Biochemist: The target is Virginiamycin B lyase from Cystobacterineae: MEEIALEPGASPVGITVGPDGHVWFTQPGTNRIGRATRQGVVSGFDLPTPFASPQGITAGLDGNVWFTELGAGRIGRITPAGVVTEFPLPQAGSAPSGITAGLDGNVWFTEQVGNRIGRITPAGVITEFEVPTPESQPRAISLGVDGNVWFTEQAGNKVGRITAAGVITEFPLPTPSSFPSAIAPGVDGAMWFTEQLGNKVGRITVDGVVTEYALPNPSSAPVAVSPGADGHIWFVEQGGNRVGRITASGVITEFDVPTVRSRPASITFGPAGFFCLDGNVWFTERTGNKLGKLRLVTTP

The starting minibinder is: MKIKYKEWIEDGKKVFYAENENGRSVELKIDKDGQIDMKIENKIGSDIELYRFKKEDIEEKGEKILKMIKDAFEELKE

Predicted starting complex, target first:
């Protein structure tokens, strides 16, 4: 496992592979968007709005990188060349958090305080959809294996799904007060999610069948999840200070983060395929103020 | 580390607030139903974390939630 130190005070949170094959991440502590090459060369881009508190970040199908500004109530877009455009949400205090690309060519995001799922076109046209469960605190959002968009309801204790037409279906979780905080598609055809307070990794089929896998160590606080090129699901443990891996059959392996109390916050997998990235697992160390990188030593 | 504490009533909610000299702060807003909203600013105006604990969550996982809250306040001393 490698670690890459960031500028003082960056406090990295969200992370994604960008359309340029580099790793892009949010740095709320310095109010910037960061970018790292696979060789670990880091650069940063200042945000125009001060105190934006950027959080979630994703590659868009338009060839740009999109991110949420939780503190500013905006959606941001940055080109690979570093040109930032910001789009205000219709209502103040919505606290946009998670963000993902949809197959419709749009970008979808959660409004954690506003209790909405938003959609923004590449041209900046915003449409909002109310989550049926009131004050559900939608948090993480991801493109799903079925082509729909899936999200977590942290306070609602549910996983939700929204179609491109805006039709929301909600699935209650069997563990009460589990605090679902992250969700991602798996190659096994299901969605995988974390239960921060439930101390579990969950799996939900597109038909709503939930399976839960308890983490081996108590109080691990899993907070982010990503599919890996190895066919497994990777996650980070904020409380346990670990990177985890779970197989489709539920076998869990854990790897300590070398920096103690680093509070890992988000995880992504570098795209395998075109000759630019080797498919490593990348994660942010919020308090450790670093990027972490885990090399996969085997491929199926 | 010097920590400034405040409390007040805002829109019918009881608010507890603490900040340290480095600009790190924790705010709890507790409504009349016992719901707790926690906001952590790890640096003034930046790196914001938002948590909501409903009464049912506190009844179900109170020890874990109390530990989260306690840890947030303890980190102000660092």
């Amino acid at each position: 496992m490698e670690e890459i130190a960031l500028e003082p005070g960056a406090s990295p949170v969200g992370i994604t592979v960008g359309p340029d094959g580099h790793v892009w991440f949010t740095q709320p502590g310095t109010n910037r968007i960061g970018r790292a090459t696979r060789q670990g060369v880091v650069s940063g881009f200042d945000l125009p709005t001060p105190f934006a508190s950027p959080q979630g970040i994703t590659a868009g199908l338009d060839g740009n990188v999109w991110f949420t500004e939780l503190g500013a109530g905006r959606i941001g877009r940055i080109t690979p060349a570093g040109v930032v455009t910001e789009f205000p949400l219709p209502q103040a205090g919505s606290a946009p958090s998670g963000i993902t690309a949809g197959l419709d060519g749009n970008v979808w995001f959660t409004e954690q305080v506003g209790n909405r799922i938003g959609r923004i076109t590449p041209a900046g046209v915003i449409t909002e959809f109310e989550v049926p469960t009131p004050e559900s605190q939608p948090r993480a959002i991801s493109l799903g294996v079925d082509g729909n968009v899936w999200f977590t309801e942290q306070a609602g204790n549910k996983v939700g799904r929204i179609t491109a037409a805006g039709v929301i279906t909600e699935f209650p979780l069997p563990t009460p007060s589990s605090f679902p905080s992250a969700i991602a598609p798996g190659v096994d055809g299901a969605m995988w999610f974390t239960e921060q307070l439930g101390n579990k990794v969950g799996r939900i089929t597109v038909d709503g069948v939930v399976t839960e896998y308890a983490l081996p160590n108590p109080s691990s606080a899993p907070v982010a999840v990503s599919p890996g090129a190895d066919g497994h699901i990777w996650f980070v443990e904020q409380g346990g200070n670990r990177v985890g891996r779970i197989t489709a059959s539920g076998v869990i392996t854990e790897f300590d983060v070398p920096t103690v109390r680093s509070r890992p916050a988000s995880i992504t997998f570098g795209p395998a395929g075109f000759f630019c990235l080797d498919g490593n697992v990348w994660f942010t160390e919020r308090t450790g103020n670093k990027l972490g990188k885990l090399r996969l030593v085997t491929t199926p | 580390m010097k920590i400034k504490y405040k409390e007040w009533i805002e829109d019918g909610k009881k608010v507890f607030y603490a900040e340290n000299e480095n600009g790190r702060s924790v705010e709890l807003k507790i409504d009349k139903d016992g719901q707790i909203d926690m906001k952590i600013e790890n640096k003034i105006g930046s790196d914001i974390e938002l948590y909501r604990f409903k009464k049912e969550d506190i009844e179900e996982k109170g020890e874990k939630i109390l530990k989260m809250i306690k840890d947030a306040f303890e980190e102000l001393k660092e």

Structural biologist: All the structures and outcomes here are inferred from a computer model, not measured.

Biochemist: What does L50V, in the binder's fifth strand, do?

Structural biologist: It is predicted to weaken binding. Valine keeps the backbone hydrogen bond to target Q112 and adds packing there, while binder K61 loses contact with target L197. The shorter, branched side chain may fit less well, though the contacts give no clear reason. Leucine stays.

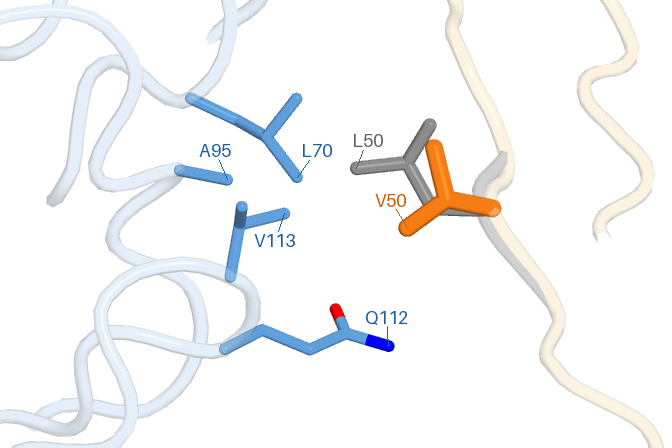
L50V near target L70, A95, Q112 and V113, with the old side chain gray, the new one orange and target residues blue. These views use one predicted model apiece and draw its polar contacts as dashes; the discussion ignores those that don't recur across predictions.

Biochemist: What about R52Y in that strand, with K64E in the second helix?

Structural biologist: Predicted affinity rises, and this variant becomes the current lead. Arginine formed a salt bridge with target E135 and lay against Q137 and A155; tyrosine rests on V113 and Q137, a surface that may suit a flat ring. Binder position 64 gives up its hydrogen bond to the backbone of target L197. Elsewhere, binder K67 meets target S219, and binder E78 pairs with target R261. Neither swap can be credited alone.

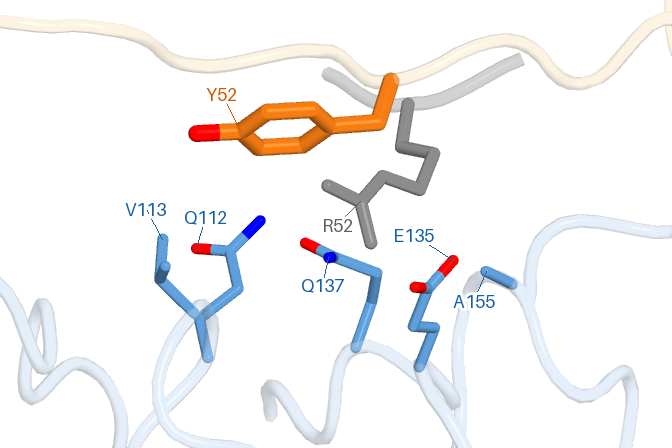
R52Y beside target Q112, V113, E135, Q137 and A155.

Biochemist: And D47W in the fifth strand, with E75A in the second helix?

Structural biologist: The pair is computed to be unfavorable and is dropped. D47 lay against target S11 and P28 and formed a salt bridge with R286, whereas tryptophan only grazes target S53 and Q55. Alanine loses the bridge that E75 made to target R263. Removing acidic partners from these arginines is a plausible cause.

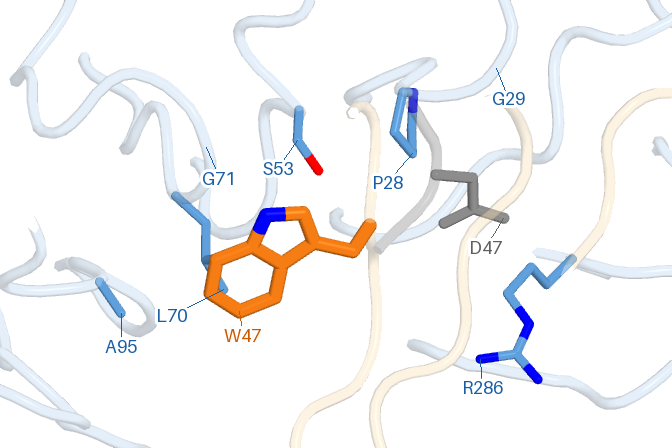
D47W amid target P28, S53, L70 and R286.

Biochemist: How does D33K, in a loop, fare with I48K, in the fifth strand?

Structural biologist: Predicted binding is essentially unchanged, so the current lead stands. Position 33 has no steady target contact either way. Lysine at 48 stops packing against target S53, but keeps the backbone hydrogen bond to it, adds one to R286 and still leans on L70. Its long aliphatic stem may partly stand in for isoleucine.

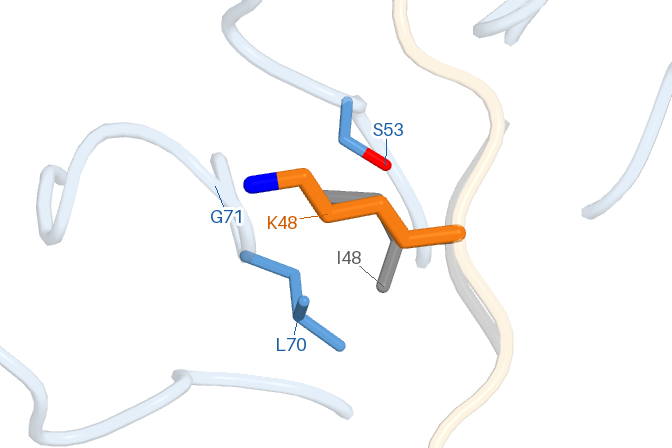
I48K next to target S53, L70 and G71.

Biochemist: What happens with K54P, in the loop after that strand, plus E64D?

Structural biologist: Predicted affinity falls, and neither is kept. K54 donated a hydrogen bond to the backbone of target A155; proline can only rest against that residue, and it also restricts the loop's shape. Either effect could matter. Aspartate at 64, like glutamate, only skims target L197, but its share of the loss cannot be separated.

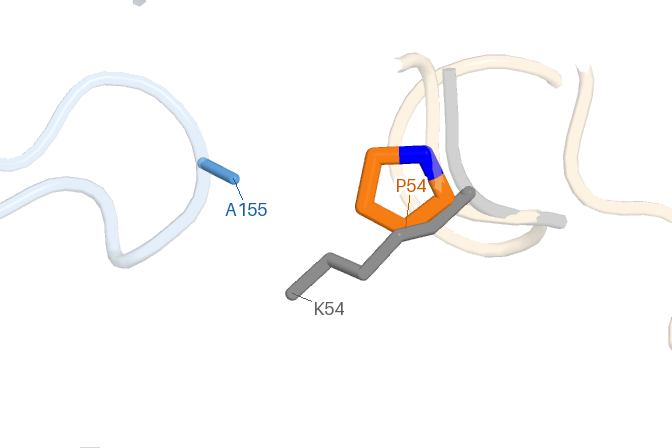
K54P beside target A155.

Biochemist: What does Y51F do in the fifth strand?

Structural biologist: It leaves predicted binding about the same and is not adopted. Tyrosine brushes target Q196, Q238 and R263, while phenylalanine brushes F179 and Q196. With such light contact, the hydroxyl seems to contribute little.

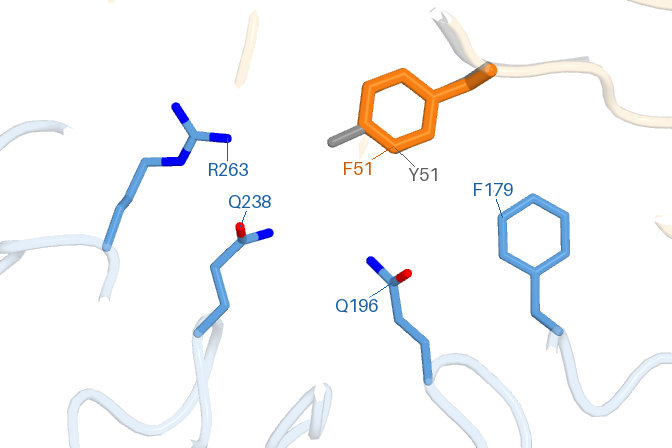
Y51F among target F179, Q196, Q238 and R263.

Biochemist: And E49D in the same strand, with E60K in the first helix?

Structural biologist: Predicted binding is reduced, so both are discarded. Aspartate retains glutamate's salt bridges to target R263 and R286 and even adds one to R139. Lysine at 60 keeps glutamate's contact with target P176 but loses S177, and binder Y52 comes away from target V113. An extra salt bridge does not guarantee a better prediction, though either swap could be responsible.

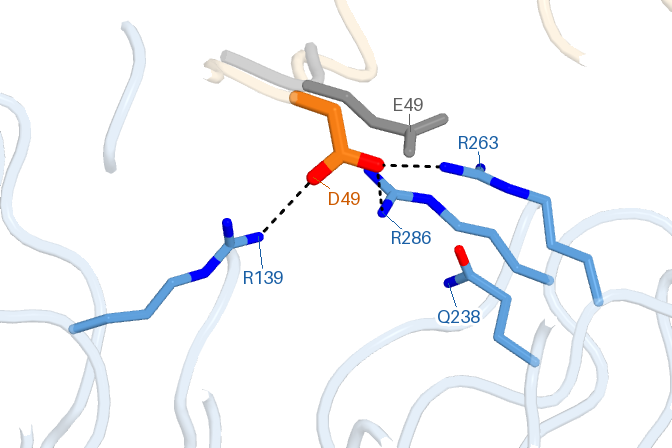
E49D facing target R139, Q238, R263 and R286.

Biochemist: What about I9E, in the first strand?

Structural biologist: This swap is predicted to strengthen binding and joins the current lead. Neither side chain makes steady contact with the target, and binder K54 actually loses its hydrogen bond to target A155. The contacts do not explain the gain, which might come indirectly from the binder's fold or overall charge.

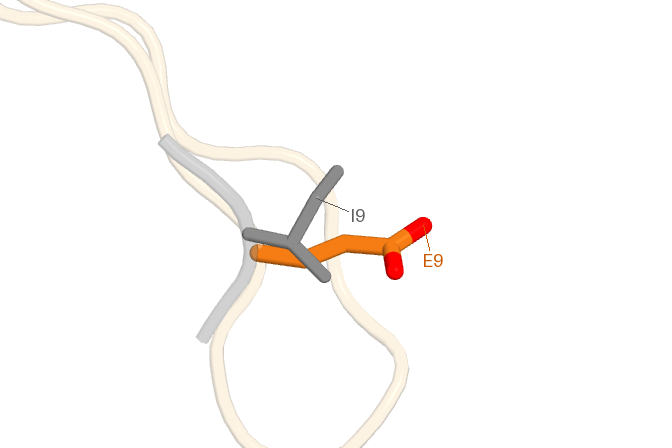
I9E, with no target residue close enough to be drawn.

Biochemist: And I3V, also in the first strand?

Structural biologist: Predicted affinity hardly moves, and isoleucine stays. This is a conservative trim at a position with no steady target contact. Binder K54 regains its hydrogen bond to target A155, while binder S46 loses a backbone hydrogen bond to target S53.

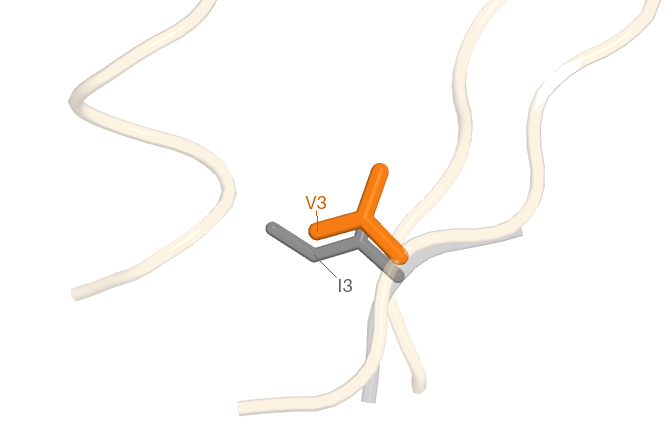
I3V, with no target residue near enough to be shown.

Biochemist: What comes of Y52R with E64K?

Structural biologist: Predicted affinity is lower, so Y52 and E64 remain. Restoring the starting residues brings back the salt bridge to target E135 and the hydrogen bond to the backbone of target L197. However, position 52 no longer covers target V113, binder K67 leaves target S219, and binder E75 loses its bridge to target R263. This supports the earlier gain from the pair, still without showing which member matters.

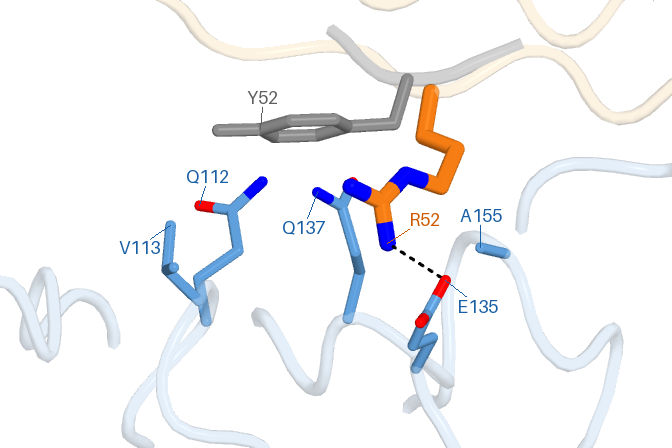
Y52R beside target Q112, V113, E135, Q137 and A155.

Biochemist: How about N42V, in the fourth strand, with E60L?

Structural biologist: Together they are predicted to weaken binding sharply, and they are not carried forward. N42 only grazed target S11, and valine makes no steady contact. Leucine sits on target P176 and S177 much as glutamate did. The notable losses lie elsewhere: binder S46 and I48 both lose backbone hydrogen bonds to target S53, and I48 stops packing against it. That suggests the start of the fifth strand has shifted, though it does not reveal which swap moves it.

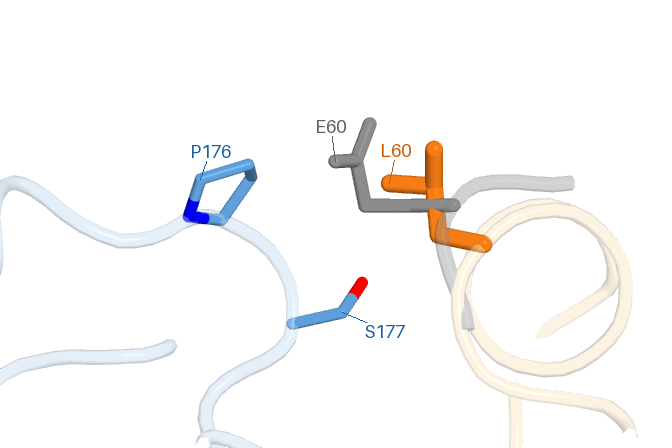
E60L against target P176 and S177.

Biochemist: And S46P, in the loop before the fifth strand, with E75D?

Structural biologist: Predicted affinity falls steeply, so the current lead is retained. Proline preserves serine's contact with target F51 and its backbone hydrogen bond to target S53, but binder I48 loses a backbone hydrogen bond to target Q55. The shorter aspartate at 75 gives up the salt bridge to target R263. A stiffened loop, the acid's reduced reach, or both could account for the drop.

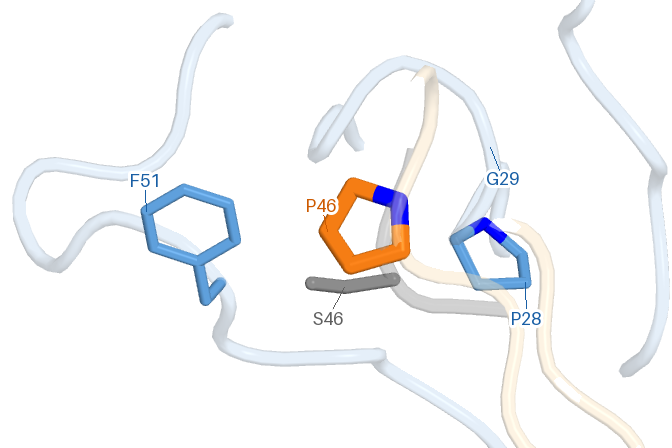
S46P near target P28, G29 and F51.

Biochemist: What about Q35N, in the fourth strand, combined with Y51F?

Structural biologist: The combination is computed to be favorable and becomes the current lead. Position 35 has no steady target contact before or after. Where tyrosine only brushed the surface, binder F51 now settles against target F179, a natural pairing of nonpolar rings. Binder Y52 trades packing on target V113 for a hydrogen bond to E135, while binder S46 and K67 lose interactions with target S53 and S219, respectively. Y51F alone made little difference before I9E was present, so it cannot simply take the credit.

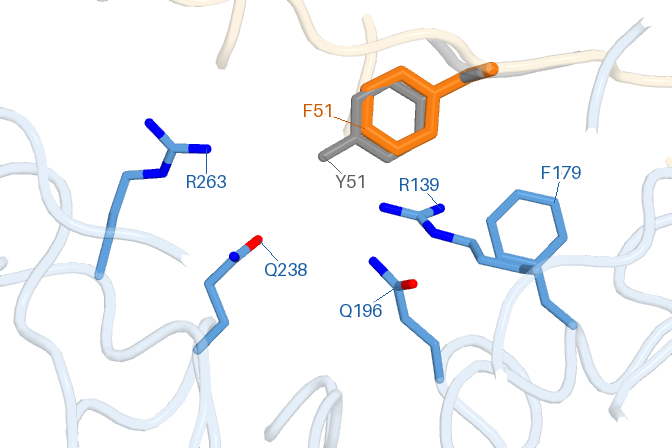
Y51F among target R139, F179, Q196, Q238 and R263.

Biochemist: What does I48K do on its own?

Structural biologist: Predicted binding is more or less unchanged, and isoleucine is kept. Lysine still packs against target S53 and L70 and holds the backbone hydrogen bonds to S53 and R286, although the one to Q55 goes. As before, the position seems tolerant, perhaps because so much of its contact runs through the backbone.

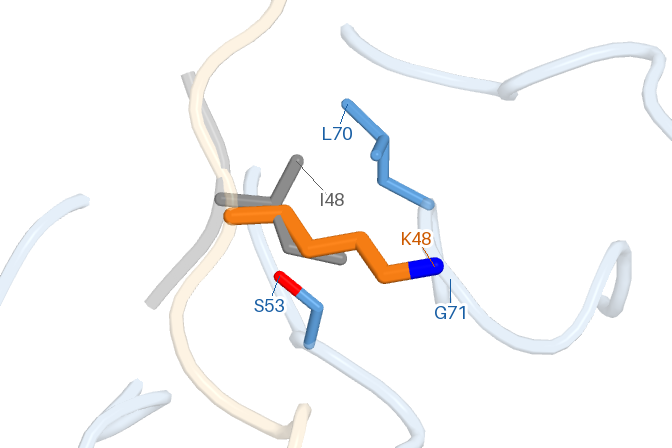
I48K alongside target S53, L70 and G71.

Biochemist: Which design comes out best overall?

Structural biologist: The one carrying I9E, Q35N, Y51F, R52Y and K64E. Its predicted affinity is far higher than that of the starting design, and its interface is modelled with confidence.

Its sequence is: MKIKYKEWEEDGKKVFYAENENGRSVELKIDKDGNIDMKIENKIGSDIELFYFKKEDIEEKGEEILKMIKDAFEELKE

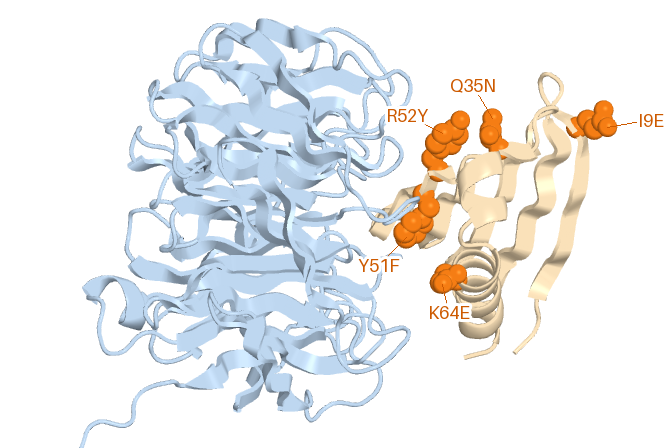
The final complex, with the target pale blue, the binder pale orange and side chains that differ from the start as orange spheres.

Biochemist: So what does this target want from a binder?

Structural biologist: The predictions favor an interface carried by the binder's fifth strand. Acids at 47 and 49 meet target R286, with 49 also reaching R263. Position 48 offers backbone hydrogen bonds around target S53 and accepts isoleucine or lysine against L70. Leucine is preferred to valine at 50, whose backbone bonds to target Q112. Aromatic rings fill 51 to 53: the phenylalanines lie on target F179, and the tyrosine, best accompanied by E64, engages target E135 and Q137.

Beyond that strand, the best design places polar D57, E60 and K61 along target P176 and S177, and nonpolar I65 and M68 on target L197. Glutamate is favored at binder position 9, for reasons the contacts leave open.

The predictions discourage bulk in place of D47, proline at 46 or 54, shortening E49, and replacing E60 or E75. Those cautions all come from paired swaps, so each is provisional.